# Nanobody variants against an Arthrobacter acylphosphatase

The target is an acylphosphatase from Arthrobacter: MNSPQSPSGSARDQIRVTARVSGLVQGVGFRYRVMRQALKLGLTGTVINQADGSVAITAEGLPSALDGLMEWVRSPSAPGAVENVEERHSPATGEFNGFDAG

The starting nanobody, numbered sequentially along its chain: DVQLVESGGGLVQPGGSLRLSCAASGFTISNYIMGWFRQAPGKEREFIGAIRVDLDLLFYAVSVKGRFTISRDNSKNTLYLQMNSLRPEDTAVYYCAADPPSNPDNDDFDYWGQGTLVTVSS

Structure prediction before any mutation:
């Protein structure tokens, strides 16, 4: 194998955060604000409303950028009322070419 | 002084296509998050999509994904919105918006154009 298996550019340093955000987080502009933060931090991924009222975030990028996103999600700056954040980390896959809402 | 000037609006039939332009002055779009919004009569302003220009990182609202494409030409300091498969529901004033790189976080876009009207009607 002549090239390292890397999902995106300098992906050797990149991780994936998978999070489920519970609380009053739908219908309050939360997905739009997550998108804004992700674009400012250079993250790819998705932010999707769930049927149970939670929001699922999948984000890939540098660990420091992901730390910034998750700190913001838990902060008073996040719209609505975040009650709980379940967060998991895994290697980035490089499958995203932007940040989408659903 | 920062200005955004949209152009390219007009009357188009359903199923048609239209390309909007947003000429920026007073700043360089290559360092900005640039976005498109629209507002139909009697409705609230609706987010369409955005691009972080230096990373070519795109985000589209579900309502337009697959039909609308955001692009830019950095040498002309211009943002574009290609709109395909237009429907009467796409009738709106379309706005270009810019978010400066130093904006610390949570507010909407800082700069807005005056808008260009798109009418989709037979």

Nothing here has been measured; all structures and effects on binding are computed predictions.

## CDR2 and CDR3 at the target's helix and adjoining loop

The first mutant changes Leu57 to Gly in CDR2, where the leucine rests against Gly42 in a target loop. It seems from the prediction that this variant binds far less strongly than the start, which remains the incumbent. No reliable complex emerges, perhaps because glycine both removes the packing and loosens the backbone.

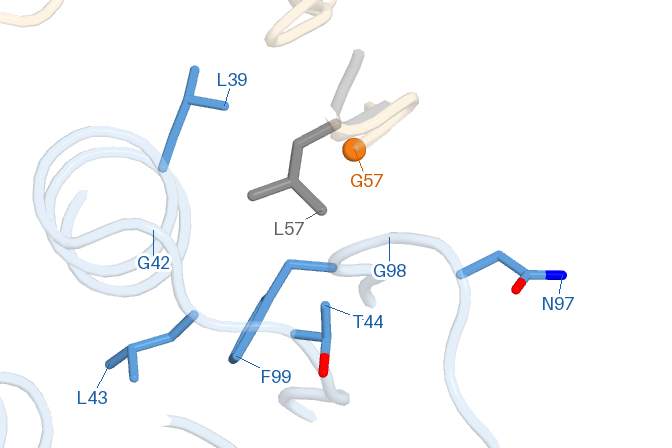
Leu57 to Gly, with the old side chain gray, the new residue orange, and target residues including Leu39, Gly42 and Thr44 blue. Here and below, any dashes link polar atoms that lie close in one sampled model; the discussion ignores those that don't recur across predictions.

Next, Leu55 to Asp in CDR2 comes with Asp108 to Asn in CDR3; the old residues only graze target Gly42 and Arg36, respectively. The predicted consequence is greatly weakened binding. The binder cannot be placed with confidence, and neither mutation can be blamed alone.

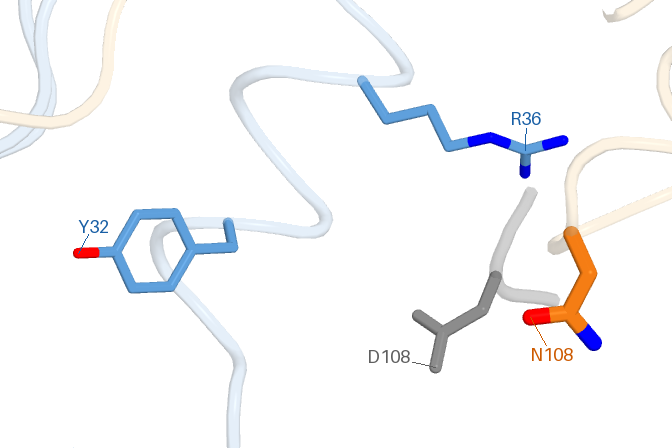
Asp108 to Asn, beside target Tyr32 and Arg36.

Leu57 to Ile reshapes the side chain lying against target Gly42. Against the target, this variant is predicted to perform better, and it becomes the incumbent. Isoleucine keeps that contact and adds target Leu39, Thr44 and Gly98, so branching nearer the backbone probably fits this surface more closely.

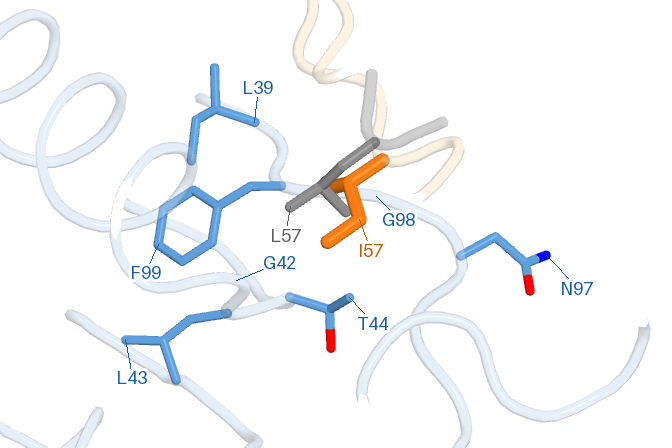
Leu57 to Ile, among target Leu39, Gly42, Thr44 and Gly98.

Asn106 to Asp alters a CDR3 residue that has a backbone hydrogen bond with Arg36 on the target's helix. With this modification, predicted affinity holds steady, and the incumbent stays. The bond persists, and the added charge forms no salt bridge, which may be why little changes.

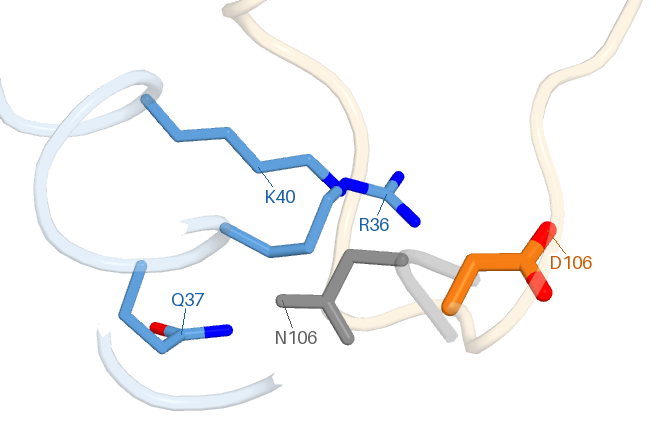
Asn106 to Asp, near target Arg36, Gln37 and Lys40.

Asp99 to Ile replaces the CDR3 carboxylate that forms salt bridges with target Arg36 and Lys40. With isoleucine in place, the binder is predicted to underperform the incumbent badly. No convincing bound arrangement is found, plausibly because a hydrocarbon cannot compensate those positive charges.

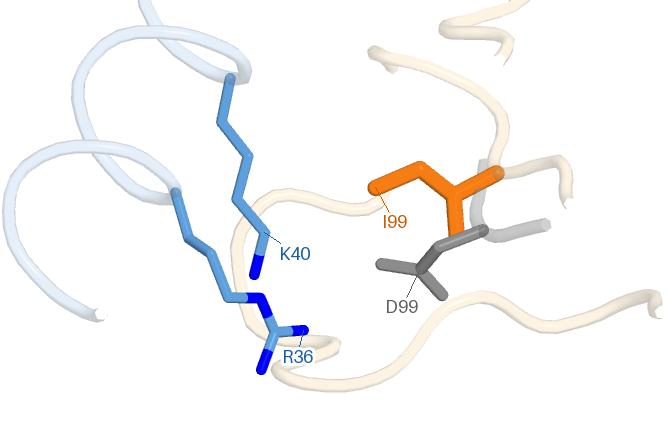
Asp99 to Ile, facing target Arg36 and Lys40.

Asp108 to Gly removes a side chain from a position that only brushes target Arg36. The modelled variant seems to bind less strongly than the incumbent. Glycine makes a backbone hydrogen bond with that arginine, so the contacts do not explain the loss; extra flexibility or the missing charge might.

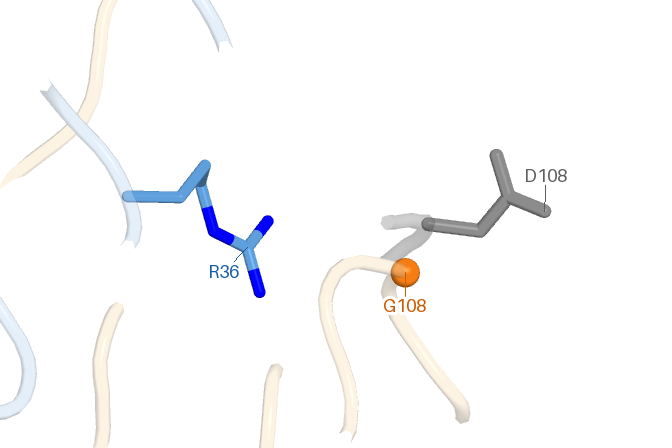
Asp108 to Gly, beside target Arg36.

## From the target's strands to the end of its helix

Phe59 to Tyr adds a hydroxyl to a CDR2 ring touching target Met35 on the helix and Phe99, Asp100 and Ala101 on a strand. Against the target, this mutant is computed to do better than the incumbent and replaces it. Tyrosine contacts only Met35, while binder Pro104 gains a backbone hydrogen bond to target Gln37. The local contacts do not account for the gain, though the binder may settle a little differently.

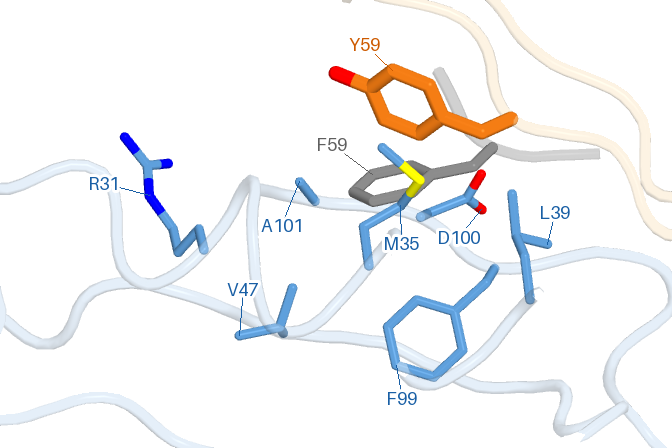
Phe59 to Tyr, with target Met35, Phe99, Asp100 and Ala101.

Leu55 to Arg changes a residue that now sits against target Gly42. Modified this way, the binder's predicted affinity falls sharply. It has no dependable placement, suggesting that a long, charged side chain is poorly accommodated beside this loop.

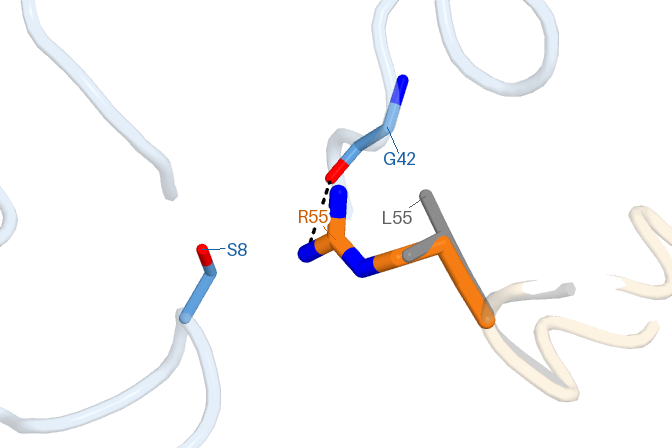
Leu55 to Arg, with target Ser8 and Gly42.

Pro104 to Leu alters the CDR3 residue whose backbone bonds to target Gln37. With leucine in place, the binder is predicted to outperform the incumbent, and the mutation is kept. The bond survives, leucine lies against target Lys40, and binder Asn106 gains a backbone hydrogen bond to target Arg33. Packing along the lysine's aliphatic stem probably helps, as may a less constrained backbone.

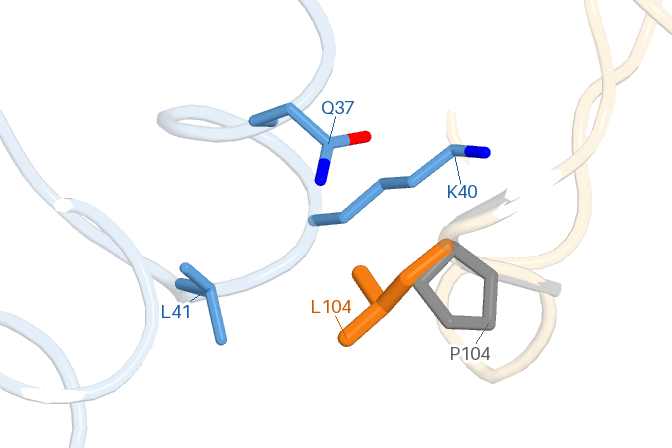
Pro104 to Leu, near target Gln37, Lys40 and Leu41.

Ile57 to Leu is paired with Asn106 to Ser. The isoleucine touches target Leu39, Gly42, Thr44 and Gly98, and the asparagine hydrogen-bonds to target Arg33, Arg36 and Lys40. The computed consequence is much weaker binding. Serine keeps those partners, but leucine loses Thr44, and the backbone pairing of binder Leu58 with target Phe99 disappears, despite some new packing elsewhere. The earlier comparison at position 57 implicates leucine, although serine may contribute.

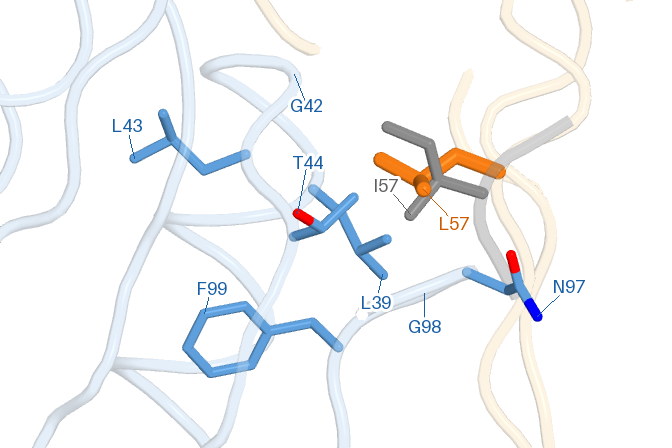
Ile57 to Leu, among target Leu39, Gly42, Thr44, Gly98 and Phe99.

Ile33 to Val in CDR1 and Pro101 to Ala in CDR3 trim two residues that touch target Lys40, the former also touching Leu39. Against the target, the double mutant is predicted to perform better and becomes the incumbent. Both positions keep their partners, while binder Asp99, Leu104 and Phe109 gain packing against target Lys40, Leu41 and Tyr32, respectively. Binder Asp107 loses a salt bridge to target Arg33. Smaller residues may let CDR3 settle closer to the helix, but the credit cannot be divided.

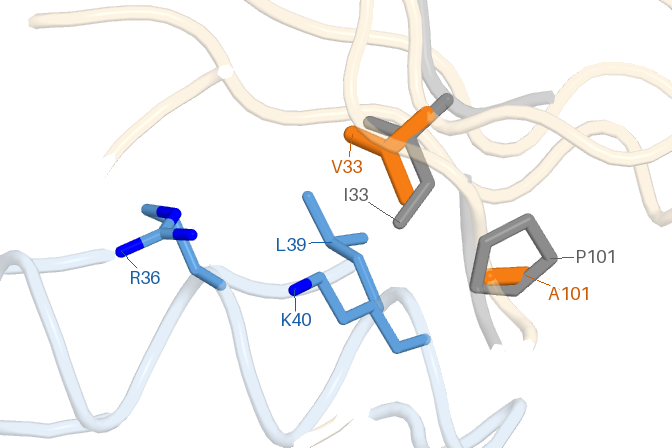
Ile33 to Val and Pro101 to Ala, with target Arg36, Leu39 and Lys40.

## Polar and packing contacts across CDR2 and CDR3

Tyr59 to Phe takes the hydroxyl off a ring that now contacts target Met35, Phe99 and Asp100. In the prediction, this variant seems to bind about as strongly as the incumbent, so tyrosine stays. Phenylalanine trades target Phe99 for Ala101. Tyrosine's earlier advantage apparently depends on the surrounding residues.

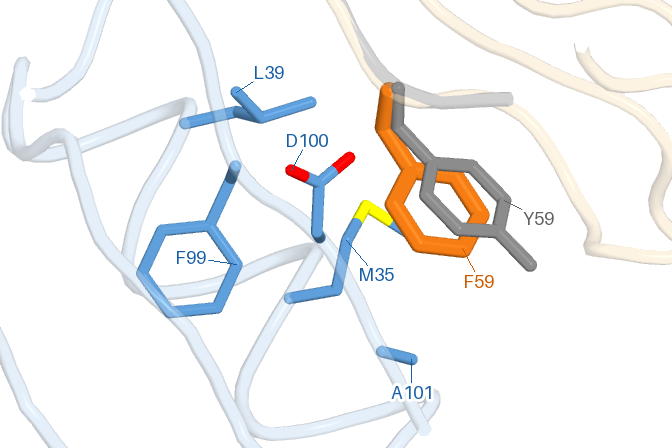
Tyr59 to Phe, with target Met35, Phe99, Asp100 and Ala101.

Asn106 to Gln lengthens an amide side chain that hydrogen-bonds to target Arg36 and Lys40. The expected consequence is weakened binding. Glutamine makes only backbone hydrogen bonds, with target Arg33 and Arg36. Binder Asp107 regains its salt bridge, but binder Phe37 and Asp108 lose their contacts with target Tyr32, so the extra length may displace the loop.

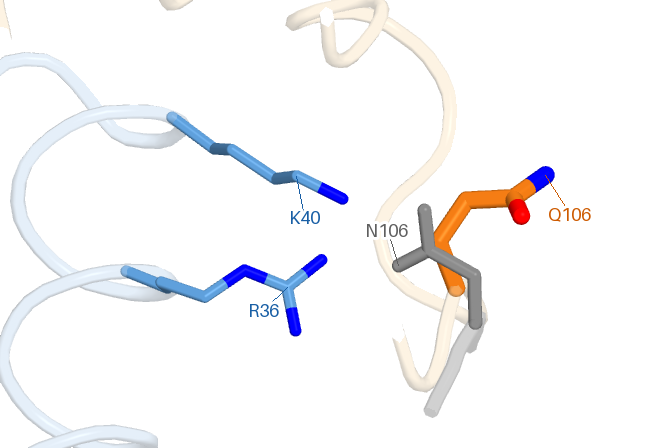
Asn106 to Gln, beside target Arg36 and Lys40.

Arg52 to Phe and Ile57 to Gly come together in CDR2. The arginine hydrogen-bonds to the backbone of target Leu39 and Lys40, and the isoleucine covers the patch around target Gly42. With the binder so modified, computed affinity falls steeply. No trustworthy complex results; lost hydrogen bonds and lost packing could both matter, and glycine at 57 was already damaging alone.

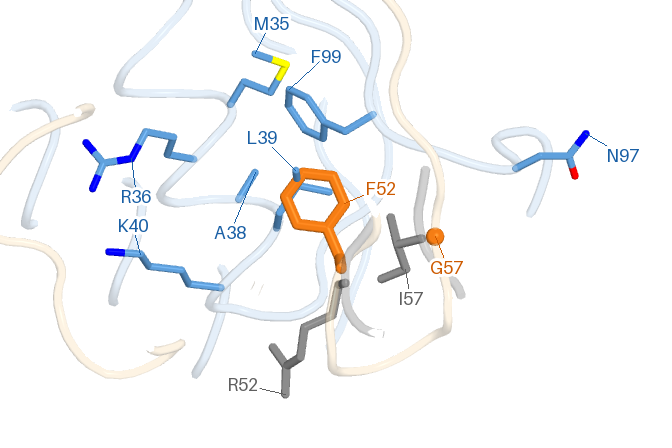
Arg52 to Phe and Ile57 to Gly, laid onto the earlier design's pose near target Leu39, Lys40, Asn97 and Phe99.

Ile57 to Arg puts a charge where isoleucine meets target Leu39, Gly42, Thr44 and Gly98. With arginine in place, the binder is predicted to fall far short of the incumbent. Its position on the target is uncertain, consistent with a patch that prefers a compact hydrophobic group.

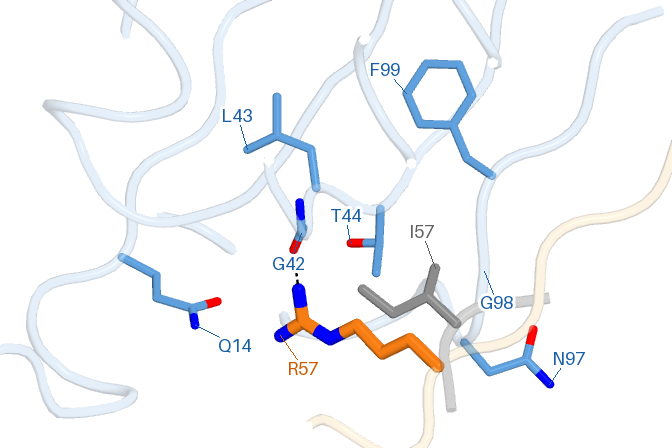
Ile57 to Arg, among target Gly42, Thr44, Gly98 and Phe99.

Arg52 to Asn accompanies Tyr59 to Phe, altering the residue bonded to the backbone of target Leu39 and Lys40 and the ring against target Met35, Phe99 and Asp100. Against the target, this variant is predicted to perform worse than the incumbent. Asparagine reaches only Leu39 and phenylalanine only Met35, while binder Ile57 loses target Thr44 and binder Asn106 loses its side-chain bonds. Since Tyr59 to Phe alone is neutral, the shorter residue at 52 is the likelier cause.

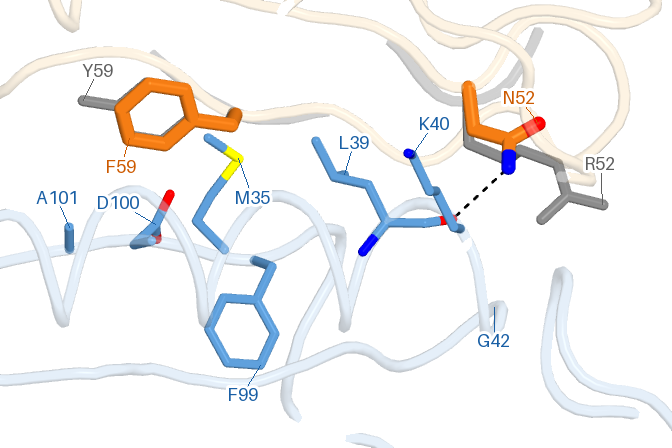
Arg52 to Asn and Tyr59 to Phe, with target Met35, Leu39, Lys40 and Phe99.

Asp99 to Arg reverses the charge paired with target Arg36 and Lys40. The modelled variant seems to bind far less strongly than the incumbent. It finds no well-defined binding mode, presumably because repulsion replaces the salt bridges.

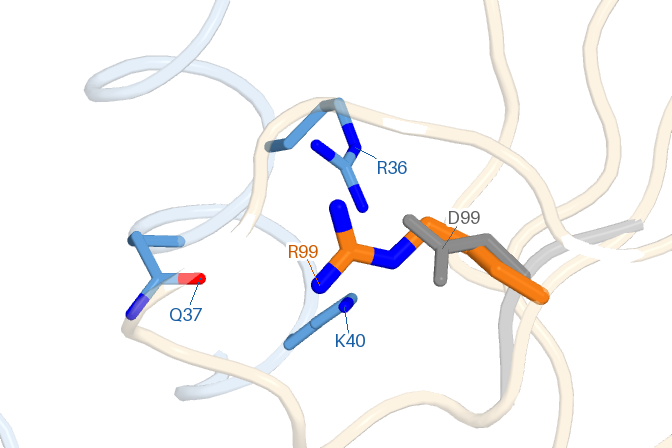
Asp99 to Arg, laid onto the earlier design's pose beside target Arg36, Gln37 and Lys40.

## The interface as a whole

The best design overall carries Ile33 to Val, Leu57 to Ile, Phe59 to Tyr, Pro101 to Ala and Pro104 to Leu. It is predicted to bind far better than the start, with a confidently modelled interface.

Its sequence is: DVQLVESGGGLVQPGGSLRLSCAASGFTISNYVMGWFRQAPGKEREFIGAIRVDLDILYYAVSVKGRFTISRDNSKNTLYLQMNSLRPEDTAVYYCAADPASNLDNDDFDYWGQGTLVTVSS

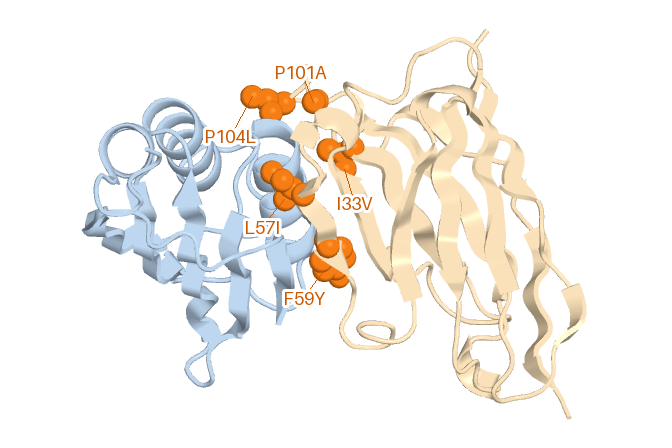
The final complex, with the target pale blue, the binder pale orange, and side chains that differ from the start as orange spheres.

The predictions favor a binder that meets the target's basic helix with complementary charge and close packing. In CDR3, that means aspartate at 99 to pair with target Arg36 and Lys40, a short polar residue such as asparagine or aspartate at 106, aspartate at 108, and leucine at 104. Valine at 33 and alanine at 101 are favored as a pair.

In CDR2, they favor arginine at 52 to reach the backbone at the helix end, leucine at 55, isoleucine at 57, and an aromatic ring at 59 against target Met35. The final model also pairs the backbone of binder Leu58 with target Phe99, sets framework Phe37 and Phe47 against target Tyr32, and bridges binder Lys65 to target Asp100, although no mutant tests those positions.

The changes predicted to cost most on their own are a hydrophobic or positive residue at binder position 99, glycine or arginine at 57, and arginine at 55. Glutamine at 106, glycine at 108 and probably a shorter side chain at 52 are also best avoided.